Client: How does a small helical binder grip a surface that mixes acidic side chains with exposed hydrophobic ones? That is the problem at this site on the bacterial immunity protein Imm5.

Target sequence: MLKARKVLDDCRIAYGLLESETNESNFRVLWVAGIALARAVGHVLDKVDSKQDKKLGTIIARLYDAWKRDKTGNKIYWEFIKDERNRVLKEYEVGFLSGPIPVTASGEIFVLDENLHCPISDGAYAGEDCRDVLKQSIEWWEMQLQAIELEYQLP

Starting 90-residue minibinder: NRFEIIKILLAELKIMLKELEEVVEENEDSKNGEEILQKYYIFKRLVKRAEFELEAAEAGEDREERLDSAQRLIKIARAIYSDIMKLAAQ

Co-folded model of the target and the binder:
């Protein structure tokens, strides 16, 4: 149906692999793939799906305008999907921290394994694990694609 | 038996996780809200890792080592939960 849905399905695969990956280099490669795929959903919607049908193109354009008018309500797109892709593609730097993390709990210090918690380093999602934010991105895209598909089916 | 005990403890952590979602939201604007949120992010990852270790142990991958790891993660998660609840009560 939507070609963007295939892109999102692949993003889900990358996310699933990230959740079980313990090798730092493999994790970075999967992260690059996941972020590129998350960003590509929007690109494929705009450049491929929107051109298949005039009705579909109108729906997609209206959705894009809605995101621009409500950047706070769609901050996962503007503050994460777009920004993290740019960071990776322009400087080949990931937007999360890795390494052993000391945590104080109940007066005791614990050192967490280096890939247990990989918090986003700055911005709106600072402190949240990068995998959790990617999952939110996937959930956000799912809602957008469902809305497009439902409206397209209406007379 | 050890596996079943850890499985029960993990299920309890998952209930705590849902409770903590509400605690974080209720304290968004409180003086301790940011500290609660950051501890919650770590708690969530501890639960996920403990679940992963338990699943690996069930599959037979280094069973005893995986169960030791899961048990340690659960201990840390419970300590963090206690800290969050104390912060929320202040």
């Amino acid at each position: 149906m939507l070609k963007a849905r295939k892109v999102l399905d692949d993003c889900r695969i990358a996310y699933g692999l990230l959740e079980s990956e313990t090798n730092e280099s493999n994790f970075r490669v999967l992260w690059v793939a996941g972020i590129a795929l998350a960003r590509a959903v929007g690109h494929v919607l705009d450049k491929v799906d929107s051109k298949q049908d005039k009705k579909l193109g109108t729906i997609i354009a209206r959705l894009y305008d809605a995101w621009k008018r409500d950047k706070t309500g769609n901050k996962i797109y503007w503050e994460f999907i777009k920004d993290e892709r740019n960071r990776v593609l322009k400087e080949y730097e990931v937007g999360f921290l890795s390494g052993p993390i000391p945590v104080t709990a109940s007066g005791e210090i614990f050192v967490l394994d280096e890939n247990l918690h990989c918090p986003i380093s700055d911005g709106a999602y600072a402190g949240e694990d990068c995998r959790d934010v990617l999952k939110q991105s996937i959930e956000w895209w799912e809602m957008q694609l469902q809305a497009i598909e439902l409206e397209y089916q209406l007379p | 038996n050890r596996f079943e005990i850890i499985k029960i403890l993990l299920a309890e952590l998952k209930i705590m996780l849902k409770e903590l979602e509400e605690v974080v939201e209720e304290n968004e604007d409180s003086k301790n809200g940011e500290e609660i949120l950051q501890k919650y992010y770590i708690f969530k990852r501890l639960v996920k890792r403990a679940e992963f270790e338990l699943e690996a142990a069930e599959a037979g991958e280094d069973r005893e080592e995986r169960l030791d790891s899961a048990q340690r993660l659960i201990k840390i998660a419970r300590a963090i939960y206690s800290d969050i609840m104390k912060l929320a009560a202040q």

Consultant: Charges need partners to repay the loss of water, and hydrophobic groups need a close fit. The binder's second helix faces target Glu19, Leu116, His117, Asp129 and Asp132, while its third lies along target Val103 to Leu112. All structures and binding outcomes here are computed, not measured. Each variant is compared with the parent sequence, the best design up to that point.

Client: Is Arg45Lys+Ile80Val a predicted gain, a loss, or neutral?

Consultant: A loss. Binder Arg45, on helix 2, forms salt bridges with target Glu19, Asp129 and Asp132. Lysine keeps the aspartates but misses Glu19, perhaps because its single amine spans less than arginine's broad guanidinium group. On helix 3, the shorter valine only grazes target Val103, where isoleucine packs. Either mutation could be responsible.

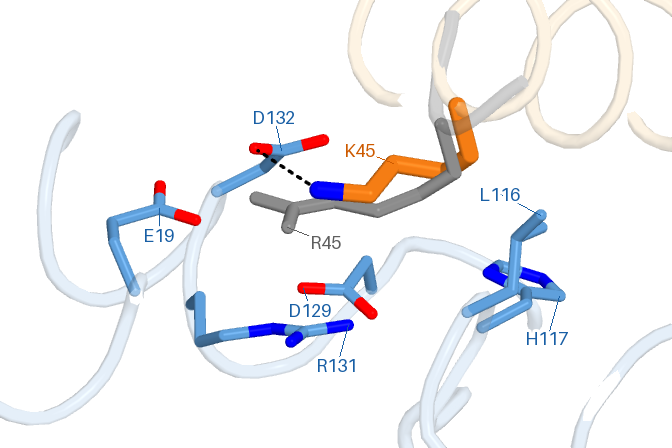
Arg45Lys, with the old side chain gray, the new one orange, and target residues including Glu19, Asp129 and Asp132 blue. Here and below, any dashes link polar atoms that lie close in one sampled model; a bond that most other predictions lack is treated as absent in the text.

Client: Should Lys44Asn+Leu46Tyr bind worse than the parent sequence?

Consultant: Yes, far worse, by prediction. On helix 2, Lys44's salt bridges to target Glu128 and Asp132 give way to a neutral hydrogen bond with Asp132. Tyr46 keeps target Leu116 and adds Leu112, but binder Ile76 and Ala79 lose contacts, so the larger ring may displace helix 3.

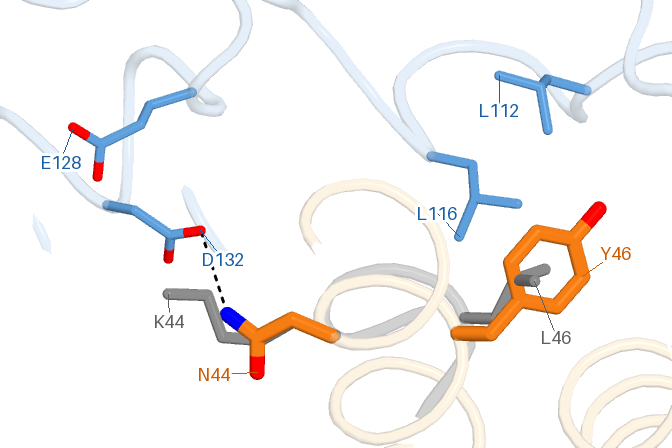
Leu46Tyr and Lys44Asn with target Leu112, Leu116, Glu128 and Asp132.

Client: Would Ile80Val+Asp83Asn make the binder better?

Consultant: Probably not; it looks worse in the model. Valine again hardly reaches target Val103. Near the end of helix 3, Asn83 still rests on target Ala105 but lacks aspartate's hydrogen bond to the Ser106 backbone. Binder Ala79 loses its own bond to Ser106, suggesting that this end loosens.

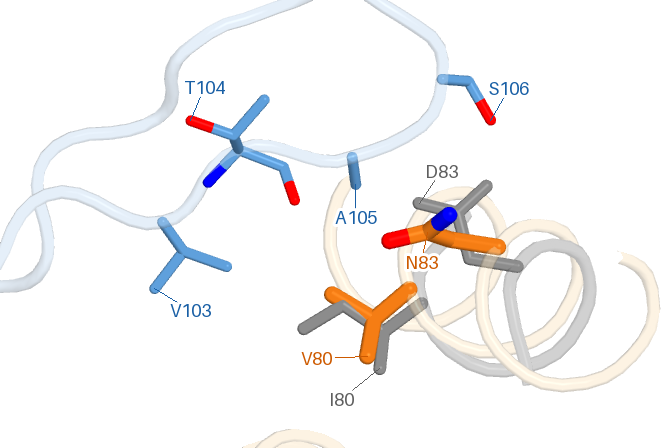
Asp83Asn and Ile80Val beside target Val103, Ala105 and Ser106.

Client: Is Arg45His+Lys48Arg expected to enhance affinity, reduce it, or leave it alone?

Consultant: Reduce it. Histidine hydrogen-bonds to the target's Leu116 backbone but, being shorter and mostly uncharged, forms no salt bridges. One turn along helix 2, Arg48 preserves lysine's pairing with target Asp132, making position 45 the likelier cause.

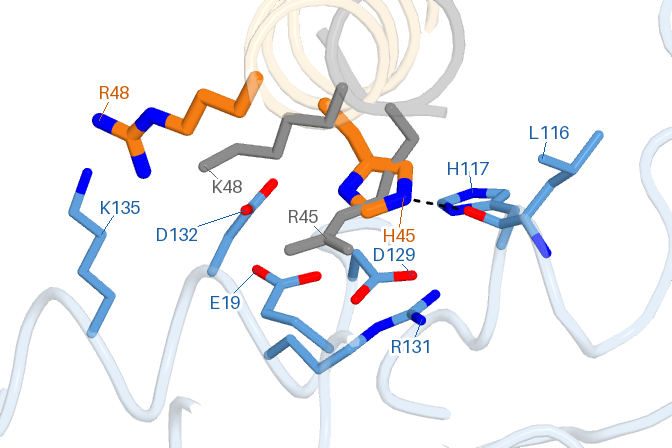
Arg45His and Lys48Arg near target Glu19, Leu116, Asp129 and Asp132.

Client: How would you label Asn27Leu+Arg72Lys for binding?

Consultant: Neutral, as modelled. Position 27, on helix 1, has no lasting contact with the target either way. On helix 3, Arg72 only brushes target Val111 and lysine makes no stable contact, so little is at stake. The parent sequence stays.

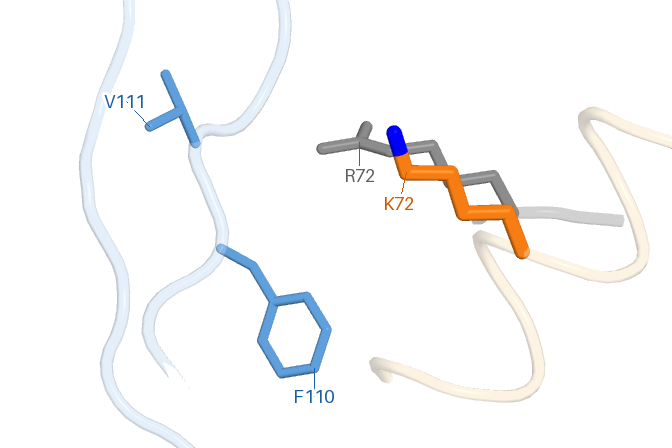
Arg72Lys near target Phe110 and Val111.

Client: Does Arg45Leu+Asp83Leu fall behind the parent sequence?

Consultant: Yes, predicted binding is much weaker, and the binder cannot be placed reliably. There are no new contacts to interpret, but leucine can supply neither Arg45's salt bridges nor Asp83's hydrogen bond.

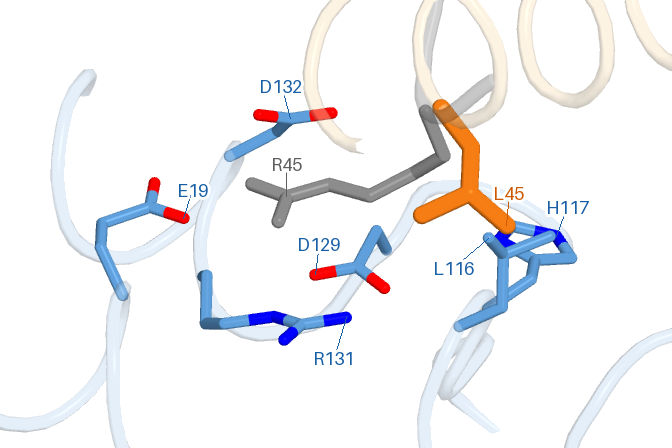
Arg45Leu laid onto the parent's pose, near target Glu19, Asp129 and Asp132.

Client: Would Arg45His+Asp83Thr be an improvement?

Consultant: Probably not; the prediction is far worse. His45 hydrogen-bonds to target Arg131, Asp132 and the Leu116 backbone, which apparently cannot replace charge pairing. Thr83 keeps the bond to the target's Ser106 backbone but stops packing against Ala105. The drop exceeds that of the earlier histidine variant, so the accompanying mutation seems to matter.

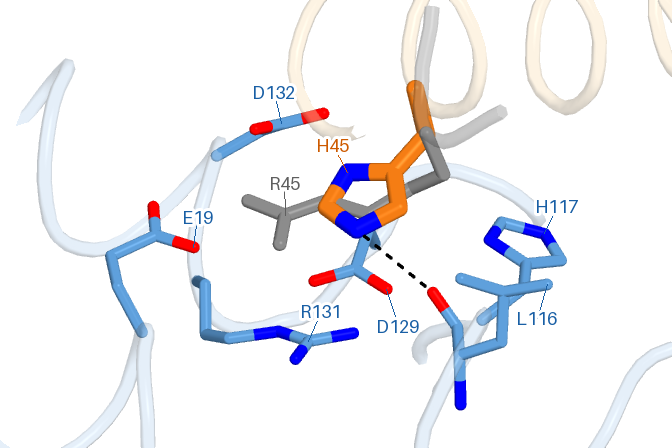
Arg45His with target Leu116, Asp129, Arg131 and Asp132.

Client: How do you categorise Gln38His+Arg45Ala?

Consultant: Strongly affinity-reducing, according to the model. Gln38, on helix 2, merely skims target Ala126 and Gly127, and histidine loses that touch. Ala45 packs against target His117 but offers the acidic cluster nothing, probably the greater cost.

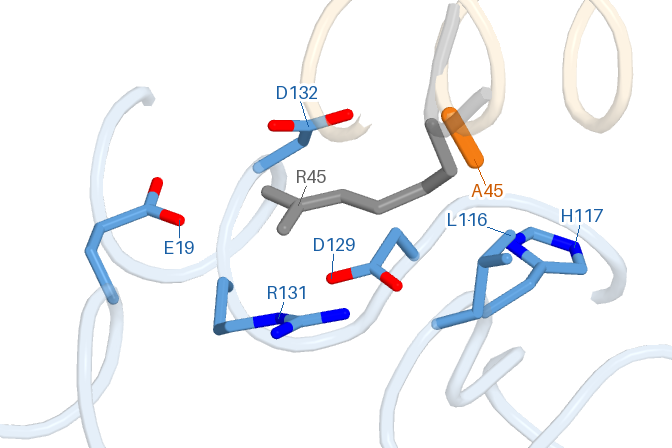
Arg45Ala with target Glu19, His117, Asp129 and Asp132.

Client: Gain, loss or neutral for Lys39Leu+Ser69Lys?

Consultant: A predicted gain, and this becomes the parent sequence. On helix 3, Ser69 has no steady partner, whereas the long, positive lysine reaches target Glu114 in a salt bridge. Binder Arg49 also picks up the Glu114 backbone. On helix 2, Leu39 gives up lysine's hydrogen bond to the target's Thr104 backbone. The new charge pair is a plausible explanation, though the mutations are not separated.

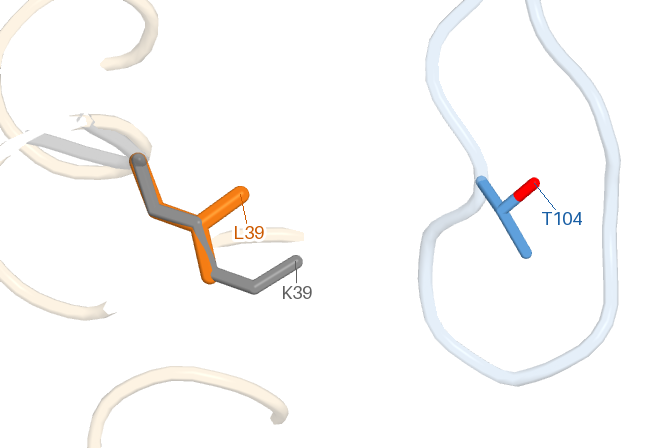
Lys39Leu near target Thr104.

Client: Should Arg45Glu+Lys69His bind less well than this new parent?

Consultant: Yes, the model puts it far lower. Glu45 pairs with target Arg131 but brings negative charge up against Asp129 and Asp132, which likely repel it. His69 loses the salt bridge to target Glu114 and scarcely meets Asp113.

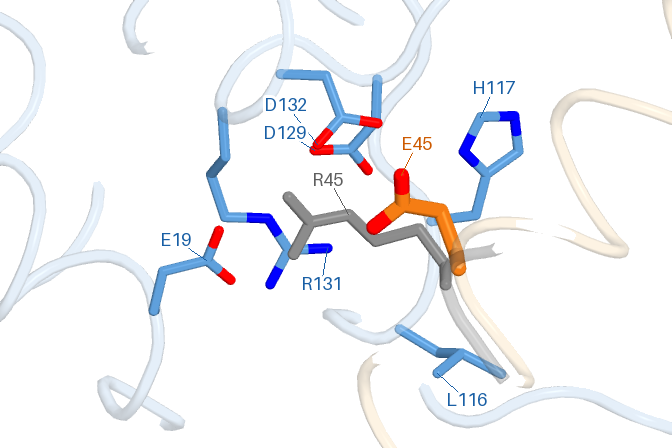
Arg45Glu among target Asp129, Arg131 and Asp132.

Client: Would Arg45Asn+Ser82Asp help?

Consultant: Probably not; computed binding is weaker. Asn45 hydrogen-bonds to target His117, Asp129 and the Leu116 backbone, but has no charge to offer. Binder Lys48 takes over pairing with target Glu19, which may soften the loss. Position 82, on helix 3, only grazes target Ser106 as either residue.

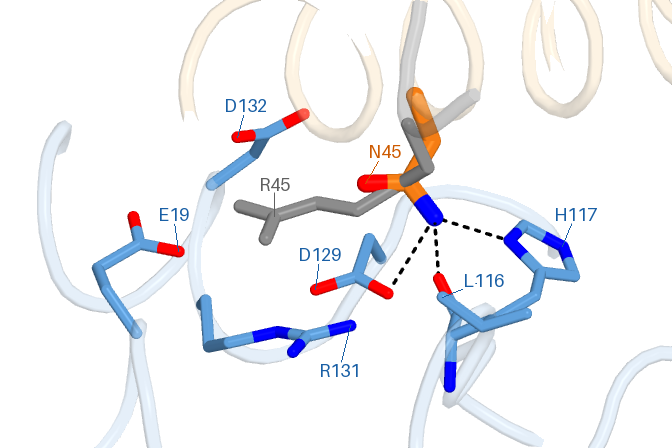
Arg45Asn with target Leu116, His117 and Asp129.

Client: Which category fits Phe52Ile+Lys75Arg?

Consultant: Affinity-enhancing, by prediction, so both mutations join the parent sequence. On helix 3, Lys75 hardly touches target Glu108, while arginine forms a salt bridge with it and packs against Phe110. A flat guanidinium group suits an acid next to an aromatic ring. On helix 2, position 52 trades packing on target Ser20 for Glu19, and may also contribute.

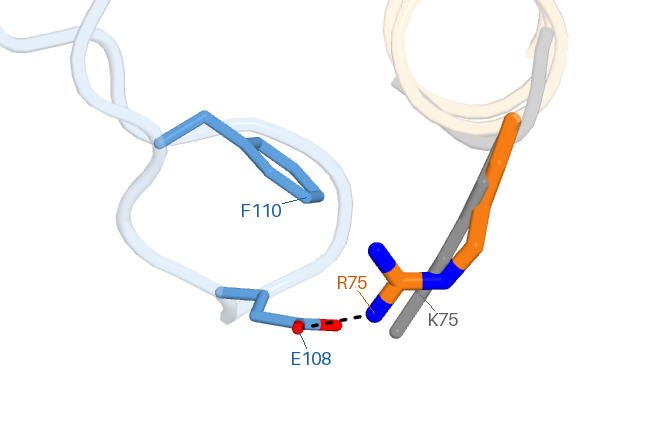
Lys75Arg with target Glu108 and Phe110.

Client: What label goes on Ile42Leu+Lys69Arg?

Consultant: A predicted loss. On helix 2, Leu42 keeps isoleucine's contact with target His117 and adds Val103 and Leu112. Arg69, however, fails to hold target Glu114 despite its charge. That lost salt bridge may outweigh the extra packing, or leucine may simply fit less comfortably.

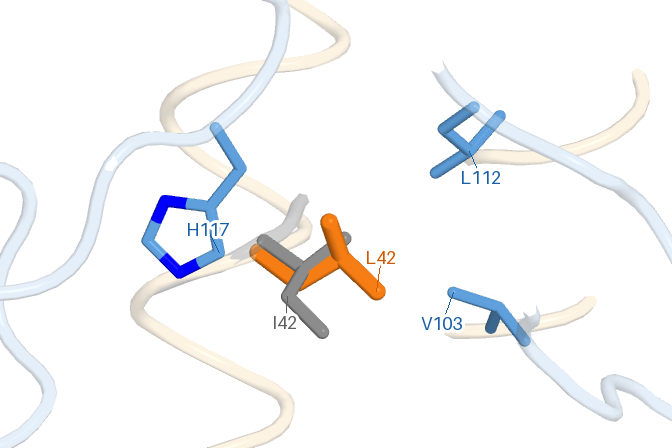
Ile42Leu with target Val103, Leu112 and His117.

Client: Is Arg45Trp+Leu73Phe likely to bind worse than the parent?

Consultant: Yes, far worse in the model, with no trustworthy arrangement of the complex. Tryptophan removes the charge facing the target's acids, and phenylalanine enlarges a helix 3 residue that rests on target Leu116. Crowding is conceivable, but there are no contacts to confirm it.

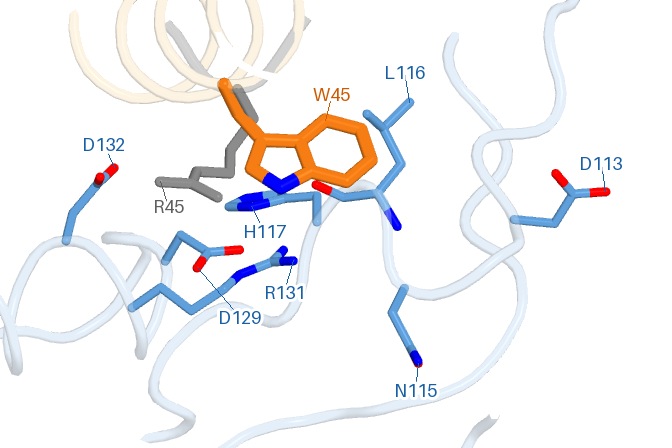
Arg45Trp laid onto the parent's pose, near target Leu116, His117, Asp129 and Asp132.

Client: Would Arg49Leu+Arg72Tyr improve binding?

Consultant: Probably not; it is predicted to be worse. On helix 2, Arg49 hydrogen-bonds to the backbone of target Glu114 and Asn115. Leucine retains the packing on target Leu116 but has no side-chain donors for that loop. Tyr72 gains contact with target Phe110, apparently without making up the difference.

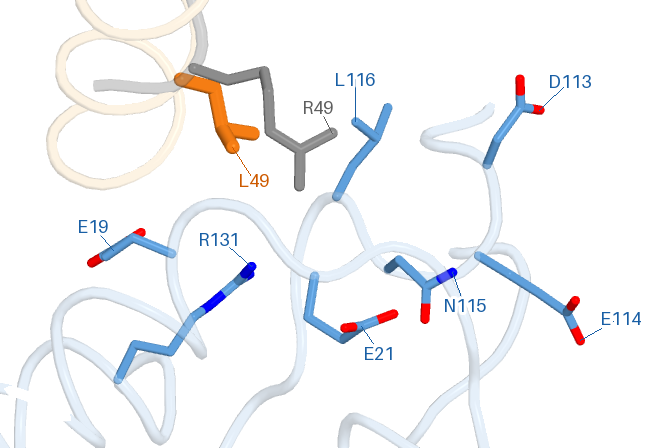
Arg49Leu beside target Glu114, Asn115 and Leu116.

Client: How does Arg45Asp+Ile76Leu classify?

Consultant: As sharply affinity-reducing in the prediction, which settles on no dependable binding position. Aspartate would put a short negative side chain among the target's acids. Leu76 reshapes a helix 3 residue that packs on target Phe110, but its share cannot be judged.

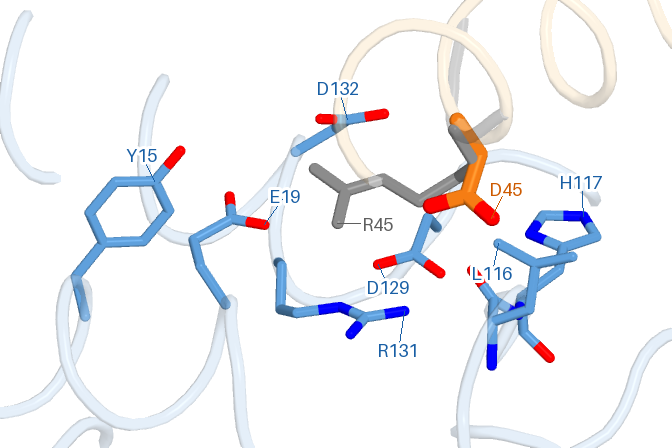
Arg45Asp laid onto the parent's pose, near target Glu19, Asp129 and Asp132.

Client: Is Lys69Ser+Arg75Lys a gain, a loss, or neutral?

Consultant: A large predicted loss. Both positions revert to their starting residues, giving up the salt bridges to target Glu114 and Glu108 and the Phe110 packing from position 75. Since binder Leu39 and Ile52 remain, this supports Lys69 and Arg75 as a valuable pair, without dividing the credit between them.

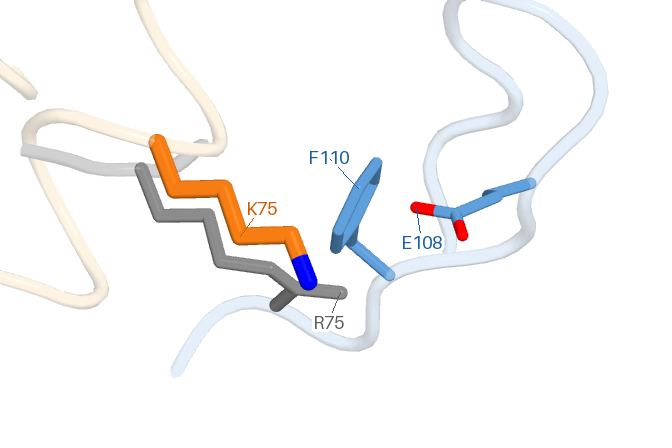
Arg75Lys with target Glu108 and Phe110.

Client: Should Ile76Val+Asp83Phe bind worse than the parent sequence?

Consultant: Yes, much worse, as modelled. Val76 still packs on target Phe110. Phe83 lies against target Ala105 and Ser106 but cannot reproduce aspartate's hydrogen bonds to the serine's backbone and side chain. Binder Arg49 also loses its backbone partners, hinting at a wider shift.

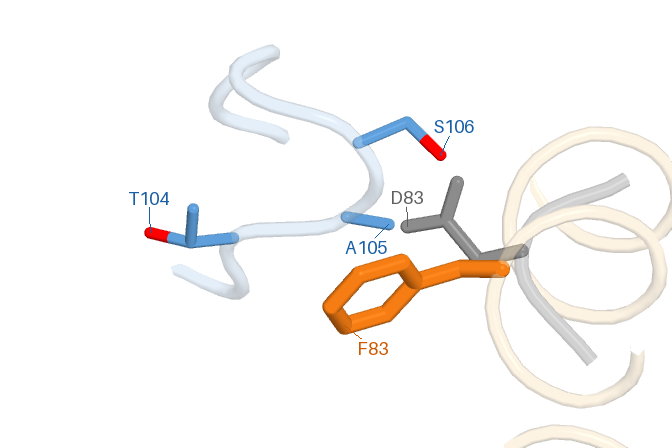
Asp83Phe beside target Thr104, Ala105 and Ser106.

Client: Which design comes out best overall?

Consultant: The one carrying Lys39Leu+Phe52Ile+Ser69Lys+Lys75Arg. It has a confidently modelled interface and is predicted to bind far better than the start.

Final sequence: NRFEIIKILLAELKIMLKELEEVVEENEDSKNGEEILQLYYIFKRLVKRAEIELEAAEAGEDREERLDKAQRLIRIARAIYSDIMKLAAQ

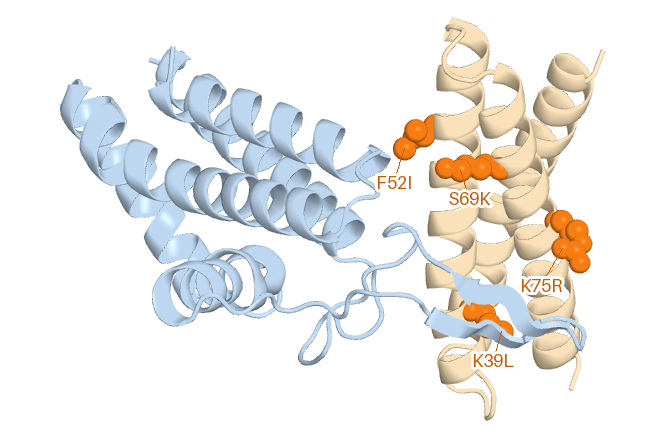
The final complex, with the target pale blue, the binder pale orange, and side chains that differ from the start as orange spheres.

Client: What does this target want from a binder?

Consultant: The predictions favor positive side chains that actually reach its acids. Central is binder Arg45, spanning target Glu19, Asp129 and Asp132 despite nearby Arg131. Every variant replacing it fares worse, though each carries a second mutation. Binder Lys44 adds a pairing with target Asp132, Lys69 with Glu114, and Arg75 with Glu108. Lysine and arginine do not appear interchangeable, so each needs checking against its partner.

They also favor polar groups at the target's loops: binder Arg49 for the Glu114 and Asn115 backbone, and Asp83 for Ser106. Around these, medium-sized aliphatic side chains supply packing, with binder Ile42 on target His117, Leu46 and Leu73 on Leu116, and Ile76 on Phe110, while small Ala79 sits against Ala105.

The changes to avoid, on these predictions, are acidic or hydrophobic residues at binder position 45 and hydrophobic replacements for the hydrogen bonders at 49 and 83. Aromatic rings at 46 and 73 and valine at 80 also deserve caution, although they appear only alongside other suspect mutations.